The target is the UPF0125 protein DZC73_14975 from Pseudomonadota, or one domain of it: MASADIRVVVAYSPGPRVVDQVDLVLPAGATVLEALQASGVIDRHPEIDPTQAKLGVWGKLRQPGDVLRDADRVEVYRPLKVDPKEARRQRYQSHRETVKAREAQKKARESH

The starting design is a 64-residue minibinder: SDEEFEEFLENFNFNGPFEDYEDFRRILIRSMKRYGIPASPSQLRRWLRLGRRKYYEYHPEEAQ

The two are predicted to dock like this:
Amino acid sequence: MASADIRVVVAYSPGPRVVDQVDLVLPAGATVLEALQASGVIDRHPEIDPTQAKLGVWGKLRQPGDVLRDADRVEVYRPLKVDPKEARRQRYQSHRETVKAREAQKKARESH
Amino acid sequence: SDEEFEEFLENFNFNGPFEDYEDFRRILIRSMKRYGIPASPSQLRRWLRLGRRKYYEYHPEEAQ
Repeated sequence: MASADIRVVVAYSPGPRVVDQVDLVLPAGATVLEALQASGVIDRHPEIDPTQAKLGVWGKLRQPGDVLRDADRVEVYRPLKVDPKEARRQRYQSHRETVKAREAQKKARESH
Repeated sequence: SDEEFEEFLENFNFNGPFEDYEDFRRILIRSMKRYGIPASPSQLRRWLRLGRRKYYEYHPEEAQ
């Protein structure tokens, strides 16, 4: 074998505490997109729009054409629904997301 | 450095794909190695504590 294969993982979470994770062996020089295609994750999760999906490696955003390293974890991030209310929530989410989550938690717990 | 770690976390995706906190912790450590954020044992403990706080801010229903 002239060049070493790489071992990568492709992961996607369709919801809380659920991860679809696939181990792959690919040729050296394989890209993020190639790993995604080989994993079947898009096919198993029709909510993923492959033209819009955000992709990453070990928690950091990446481009589909980025070359992978051995032991990389390729991630598909849950798609953003384009809704004026949801878009507004996203724009507000920098440091404020924590406060809103805690307020929602407090309301769910009780009228306190 | 703490500053490098804080910048690293600014661009880190806390929403997933993680199964639980333990999964997130493993992935964060691997991400630091992948992207060249070296840590002494004491820095790592401090940074993982910060990461844990942020994780549960994004996943409050998982708080134990």

The site centres on the target loop carrying Trp58, Gly59 and Lys60, along with the neighbouring strands. The binder's first helix meets Lys60, and its second helix lies against Trp58. Between those helices, a binder loop crosses target Tyr77 and the patch around Ala11. Target arginines 17, 62, 69 and 73 add plenty of positive charge.

Every structure and every effect on binding here is computed, not measured. Each candidate is built from, and compared with, the best design so far, called the reference.

## Candidate 1: F18L/D20E/Y35R

Predicted binding with F18L/D20E/Y35R worsens sharply. Binder Tyr35, on the second helix, hydrogen-bonds to the backbone of target Val57, whereas arginine bonds to Gly59. The binder shifts, and its Asn13 loses a backbone hydrogen bond to that same glycine. Loop positions 18 and 20 only graze the target before and after. Losing the tyrosine is a plausible cause, though it is not tested alone.

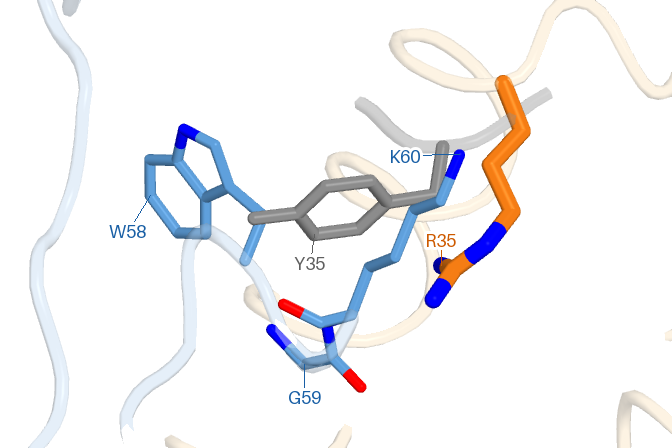
Y35R near target Trp58, Gly59 and Lys60, with the old binder overlaid on the new pose, the old side chain gray, the new one orange and target residues blue. Dashes in these pictures mark polar contacts in a single prediction; some don't hold up in repeat predictions, and the text doesn't count them.

## Candidate 2: F8E/F18E

Of the reference and the F8E/F18E variant, the better predicted binder is the reference, by far. Binder Phe8, in the first helix, rests against target Lys60, and Phe18 brushes target Val19. With glutamate at both positions, the binder cannot be placed reliably. An acid might seem to suit Lys60, but the two rings may help hold the binder in shape.

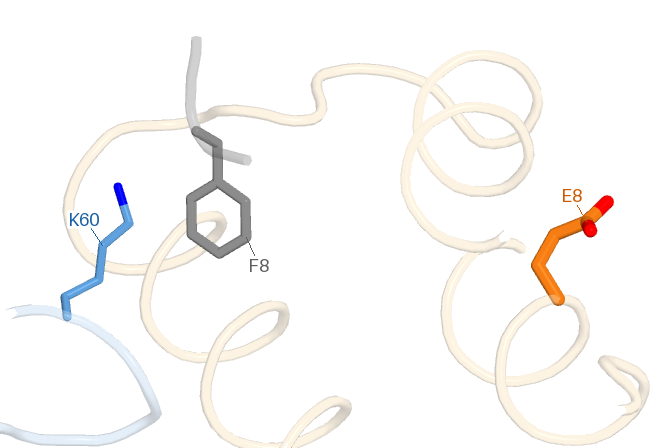
F8E beside target Lys60, with the variant overlaid on the earlier pose.

## Candidate 3: D20T/S31L

If the binder undergoes D20T/S31L, its complex is expected to form much less readily. Binder Ser31, on the second helix, sits against target Trp58 and hydrogen-bonds to its backbone, while Asp20 only skims target Arg17. Leucine is bulkier than serine and has no hydroxyl to make that bond. No dependable pose emerges, so crowding remains an inference.

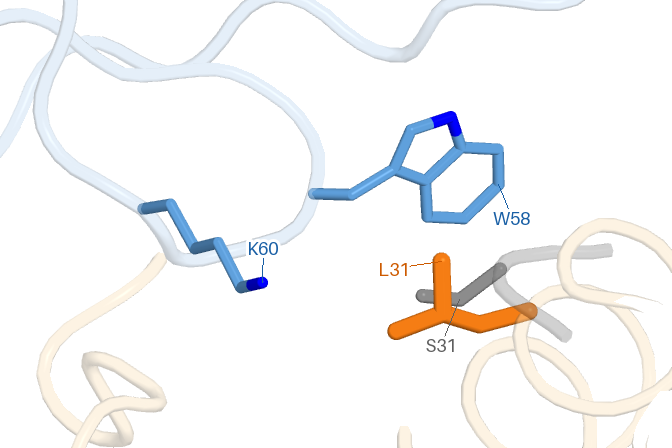
S31L beside target Trp58 and Lys60.

## Candidate 4: D20Y/S31L

The D20Y/S31L variant is predicted to lose a great deal of affinity, and its placement is again uncertain. Binder position 20 now carries a large aromatic side chain instead of a small polar one, with the same result. That points toward the shared Leu31, although both candidates also remove the negative charge of Asp20.

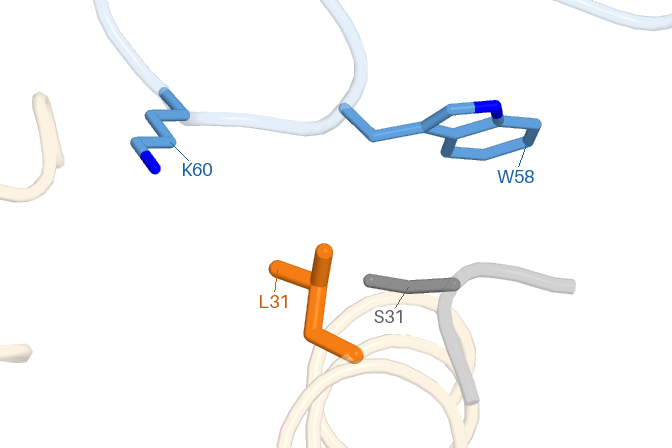
S31L in this candidate, with target Trp58 and Lys60.

## Candidate 5: E19K/Y58R

With E19K/Y58R engineered in, the target is expected to find the binder an essentially unchanged partner. In the binder's loop, Glu19 only grazes target Arg17 and Val19, whereas lysine lies against Arg17. Closer contact and like charge may offset each other. Binder position 58, on the third helix, has no lasting target contact either way. The starting design remains the reference.

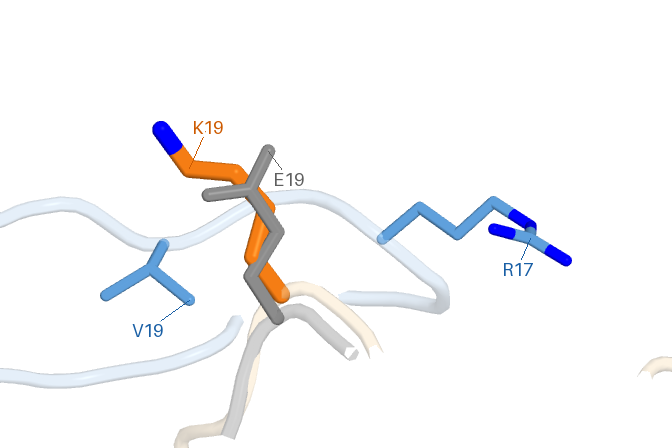
E19K near target Arg17 and Val19.

## Candidate 6: S31V/R34Y

Modelled binding with S31V/R34Y worsens. Binder Val31 still touches target Trp58 but cannot make serine's hydrogen bond. One helical turn along, Arg34 forms a salt bridge with target Asp72, which tyrosine replaces with hydrogen bonds to Asp72 and Arg69. The binder shifts, and its Ile27 leaves target Arg73. The new contacts apparently do not make up for the lost ones.

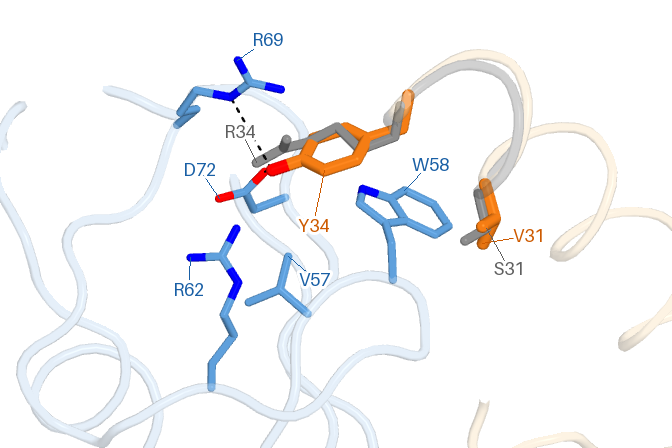
R34Y and S31V near target Trp58, Arg69 and Asp72, with the old binder overlaid on the new pose.

## Candidate 7: N13E/P60W

Between the reference and the N13E/P60W variant, the better predicted binder is the variant. Binder Asn13 pairs backbone to backbone with target Gly59 and rests on Tyr77. Glutamate keeps both contacts and also lies against Gly59 and Leu61, plausibly thanks to its extra length. Binder position 60 makes no steady target contact as proline or tryptophan, though an indirect contribution is possible. Both substitutions enter the new reference.

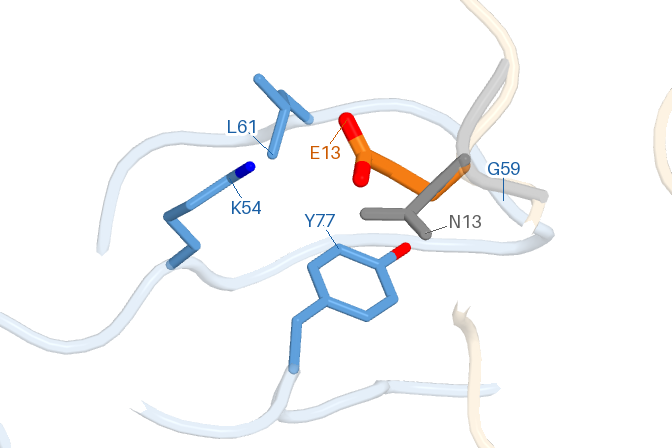
N13E among target Gly59, Leu61 and Tyr77, with the old binder overlaid on the new pose.

## Candidate 8: P17V/R30A

After P17V/R30A, the complex is predicted to form less readily. Binder Pro17 nestles among target Ala11, Tyr12, Ser13, Glu75 and Tyr77, with a backbone hydrogen bond to Arg73. Valine keeps all this and adds Val19, while binder Ala30 still touches target Trp58 as arginine did. The contacts therefore do not explain the loss. Proline's rigidity or arginine's larger surface may matter.

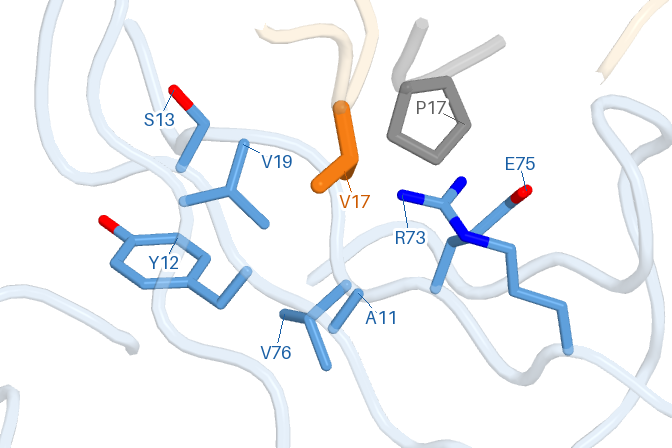
P17V against target Ala11, Tyr12, Ser13, Val19, Arg73 and Glu75.

## Candidate 9: E13M/E19G

The E13M/E19G variant is expected to lose much of its affinity. Binder Met13 holds no steady contact, giving up glutamate's backbone bond to target Gly59 and its fit against Leu61 and Tyr77. Binder position 19 stays at the fringe of the interface. Glycine there could loosen the whole loop, so methionine cannot take the blame alone.

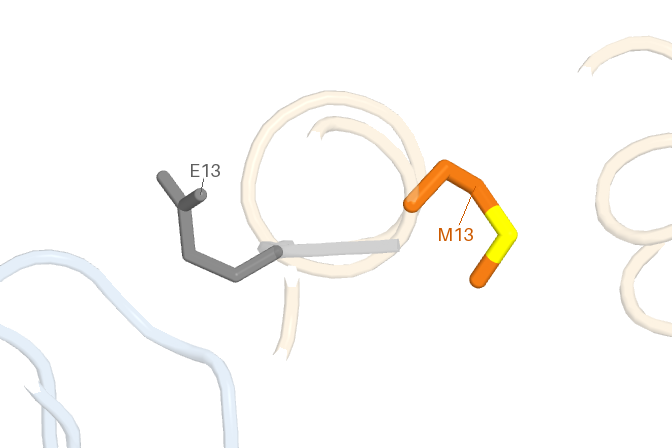
E13M, with the old binder overlaid on the new pose and no target residue close enough to draw.

## Candidate 10: E19L/L28F

With E19L/L28F built in, the target is predicted to find the binder a tighter partner. Binder Leu19 settles against target Arg17, which glutamate only brushed, perhaps using the nonpolar stem of the arginine. Position 28, on the second helix, has no regular target contact, so any effect of phenylalanine is probably internal. The gain comes even though binder Phe8 lets go of target Lys60. Both substitutions are carried forward.

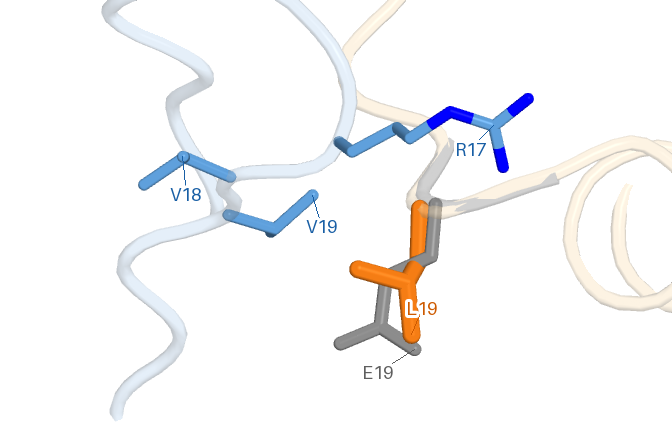
E19L beside target Arg17, Val18 and Val19.

## Candidate 11: N11E/R53K

Computed binding with N11E/R53K holds about level. Binder Asn11, on the first helix, skims target Gly59 and Lys60, and glutamate turns this into a salt bridge with the lysine. Binder position 53 stays out of the interface. Exposed salt bridges often bring little because water competes for both charges, which may apply here. The reference is unchanged.

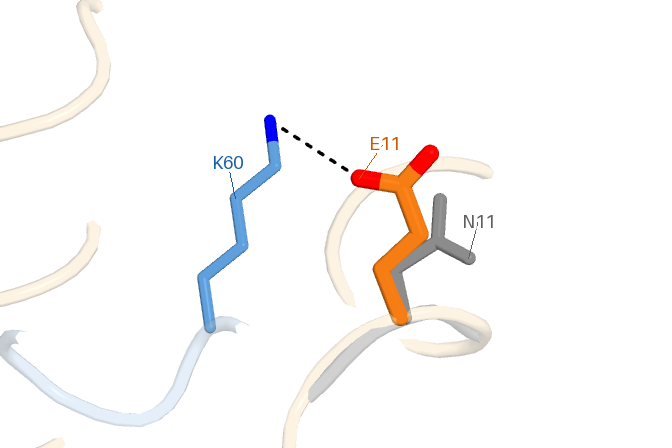
N11E beside target Lys60, with the old binder overlaid on the new pose.

## Candidate 12: I27M/E62R

Of the reference and the I27M/E62R variant, the predictions strongly favor the reference. Binder Met27 touches target Trp58 and Arg73 just as isoleucine does, though it is more flexible. In the binder's tail, Glu62 has no steady partner in the reference, while arginine comes close to target Arg78. Charge repulsion, a poorer fit at 27, or both could be responsible.

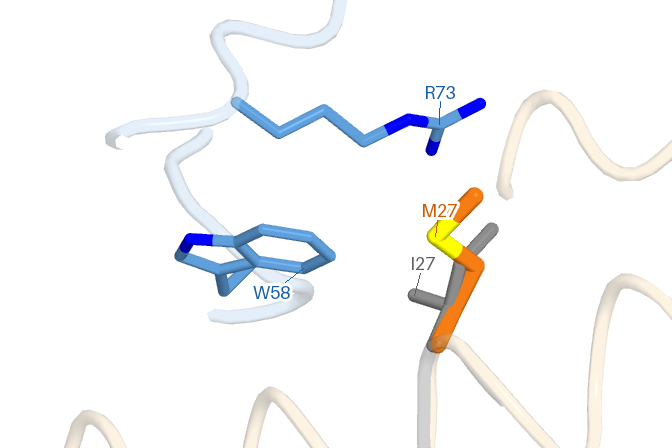
I27M near target Trp58 and Arg73, with the old binder overlaid on the new pose.

## Candidate 13: R30K/R34V

If the binder takes on R30K/R34V, the modelled complex forms less readily. Both positions still touch target Trp58, but the short Val34 loses arginine's contact with target Arg69 and its salt bridge to Asp72. Binder Tyr35 also drops a hydrogen bond to target Arg62. The bridge may be worth the cost of placing Arg34 near the target's own arginines.

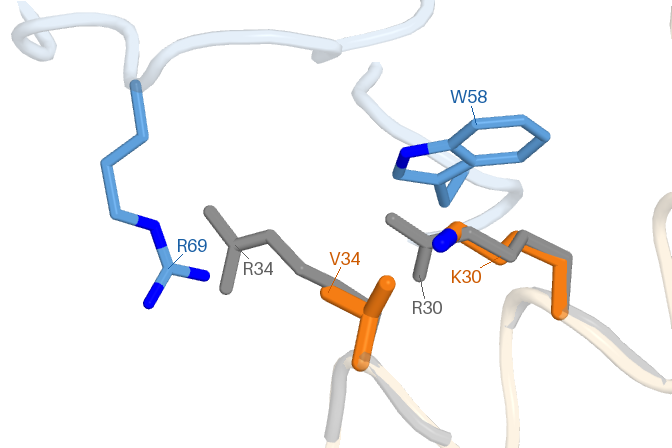
R34V and R30K near target Trp58 and Arg69, with the old binder overlaid on the new pose.

## Candidate 14: E13S/L19F/Y35I

The E13S/L19F/Y35I variant suffers a large drop in predicted affinity. Binder Ile35 disengages, losing tyrosine's hydrogen bonds to target Val57 and Arg62 and its contact with Lys60. Binder Ser13 keeps the backbone pairing with target Gly59 and adds a side-chain bond to it, but no longer reaches Leu61. Phe19 meets target Arg17 as leucine did, leaving positions 35 and 13 as the likelier causes.

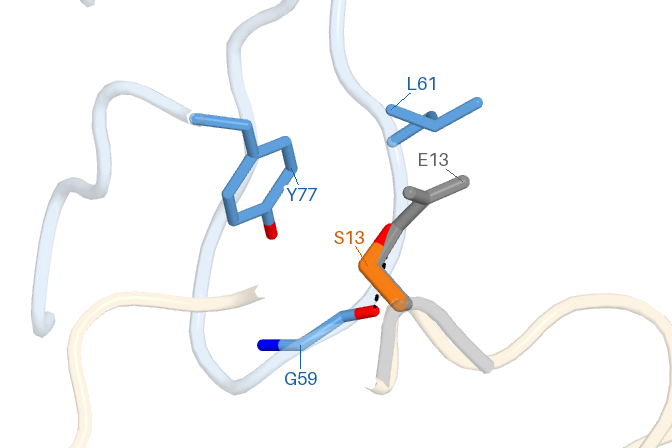
E13S among target Gly59, Leu61 and Tyr77, with the old binder overlaid on the new pose.

## Candidate 15: E10D/N11E/W47Y

Given E10D/N11E/W47Y, the target is expected to find the binder a tighter partner. Binder Glu11 again forms a salt bridge with target Lys60, while positions 10 and 47 make no lasting target contact before or after. Binder Tyr35 loses its bond to target Arg62, which thus seems dispensable. Since the same bridge brings no net gain in candidate 11, contacts alone do not explain this result. All three substitutions join the reference.

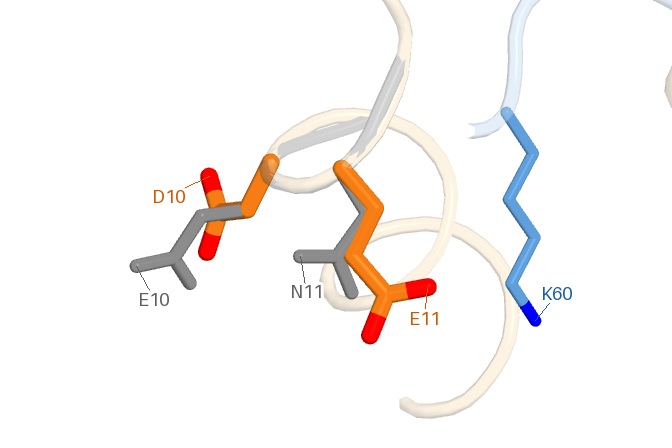
N11E and E10D near target Lys60.

## Candidate 16: P17L/I27D

Predicted binding with P17L/I27D falls steeply. Binder Leu17 retains only target Ala11 and Ser13 from proline's broad footprint, and the backbone bond to Arg73 disappears. Binder Asp27 gains a salt bridge to that arginine but gives up isoleucine's contact with target Trp58, and the pose shifts. A new charge pair seems a poor trade for close nonpolar packing.

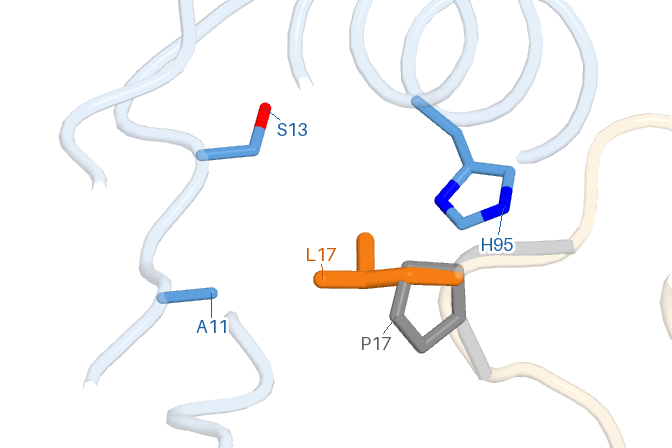
P17L near target Ala11, Ser13 and His95, with the old binder overlaid on the new pose.

## Candidate 17: E13Q/N15W/F18W

Between the reference and the E13Q/N15W/F18W variant, the better computed binder is the reference. Binder Gln13 reproduces glutamate's contacts, Trp15 adds target Arg78 to asparagine's contact with Leu80, and Trp18 grazes a wider patch than phenylalanine. Nothing in these contacts accounts for the decline. The lost negative charge, or two bulky rings in one loop, might.

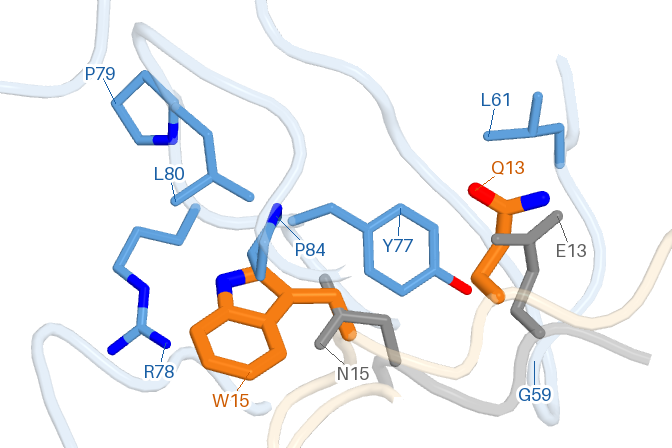
E13Q and N15W near target Gly59, Leu61, Tyr77, Arg78 and Leu80.

## Candidate 18: F18V/R34W

With F18V/R34W, the complex is predicted to form far less readily. Binder Trp34 spreads over target Trp58, Arg69, Ala71 and Asp72, but a hydrogen bond replaces the salt bridge to Asp72 and the binder shifts. Binder Val18 remains marginal to the interface. Every candidate replacing Arg34 fares worse, but so does every one replacing Phe18, so either could matter here.

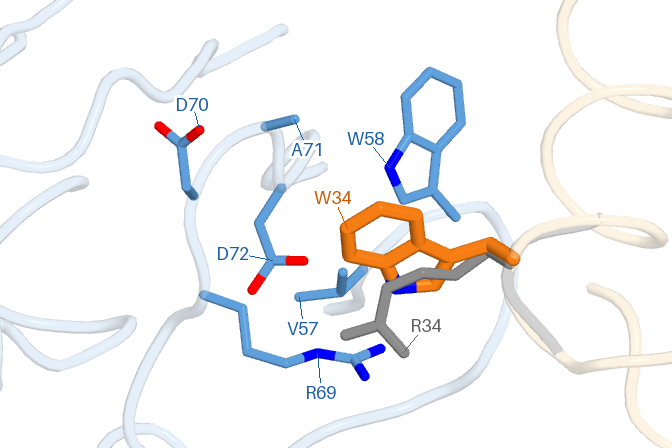
R34W near target Trp58, Arg69, Ala71 and Asp72, with the old binder overlaid on the new pose.

## What the predictions favor

The best design is candidate 15, which carries E10D/N11E/N13E/E19L/L28F/W47Y/P60W and is predicted to bind far better than the start, with a confidently modelled interface.

Its sequence is: SDEEFEEFLDEFEFNGPFLDYEDFRRIFIRSMKRYGIPASPSQLRRYLRLGRRKYYEYHWEEAQ

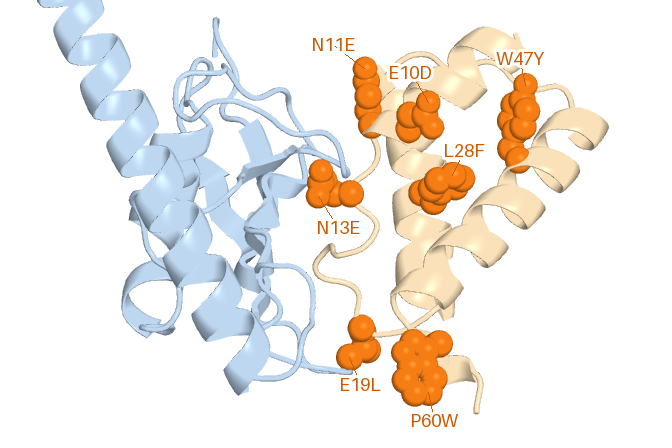
The final complex, with the target pale blue, the binder pale orange and side chains that differ from the start as orange spheres.

The predictions favor a second helix fitted closely around target Trp58. That means a branched, nonpolar Ile27, a long Arg30, a small Ser31 whose hydroxyl reaches the target backbone, a positive Arg34 to pair with target Asp72, and an aromatic Tyr35 that bonds to the backbone of target Val57.

In the binder's loop, they favor Glu13 lying along target Gly59, Leu61 and Tyr77 with its backbone bond intact, a compact Pro17 on the patch around target Ala11, and a nonpolar Leu19 against target Arg17. An acid at binder position 11 complements target Lys60, though it may add little alone.

Because the substitutions come in groups, each preference is an inference. The predictions argue against bulk at binder position 31, uncharged residues at 34, a positive charge near target Arg78, and replacing Pro17, Phe18 or Tyr35. On this target, they favor adding contacts at the edges while preserving the central hydrogen bonds and the packing around Trp58.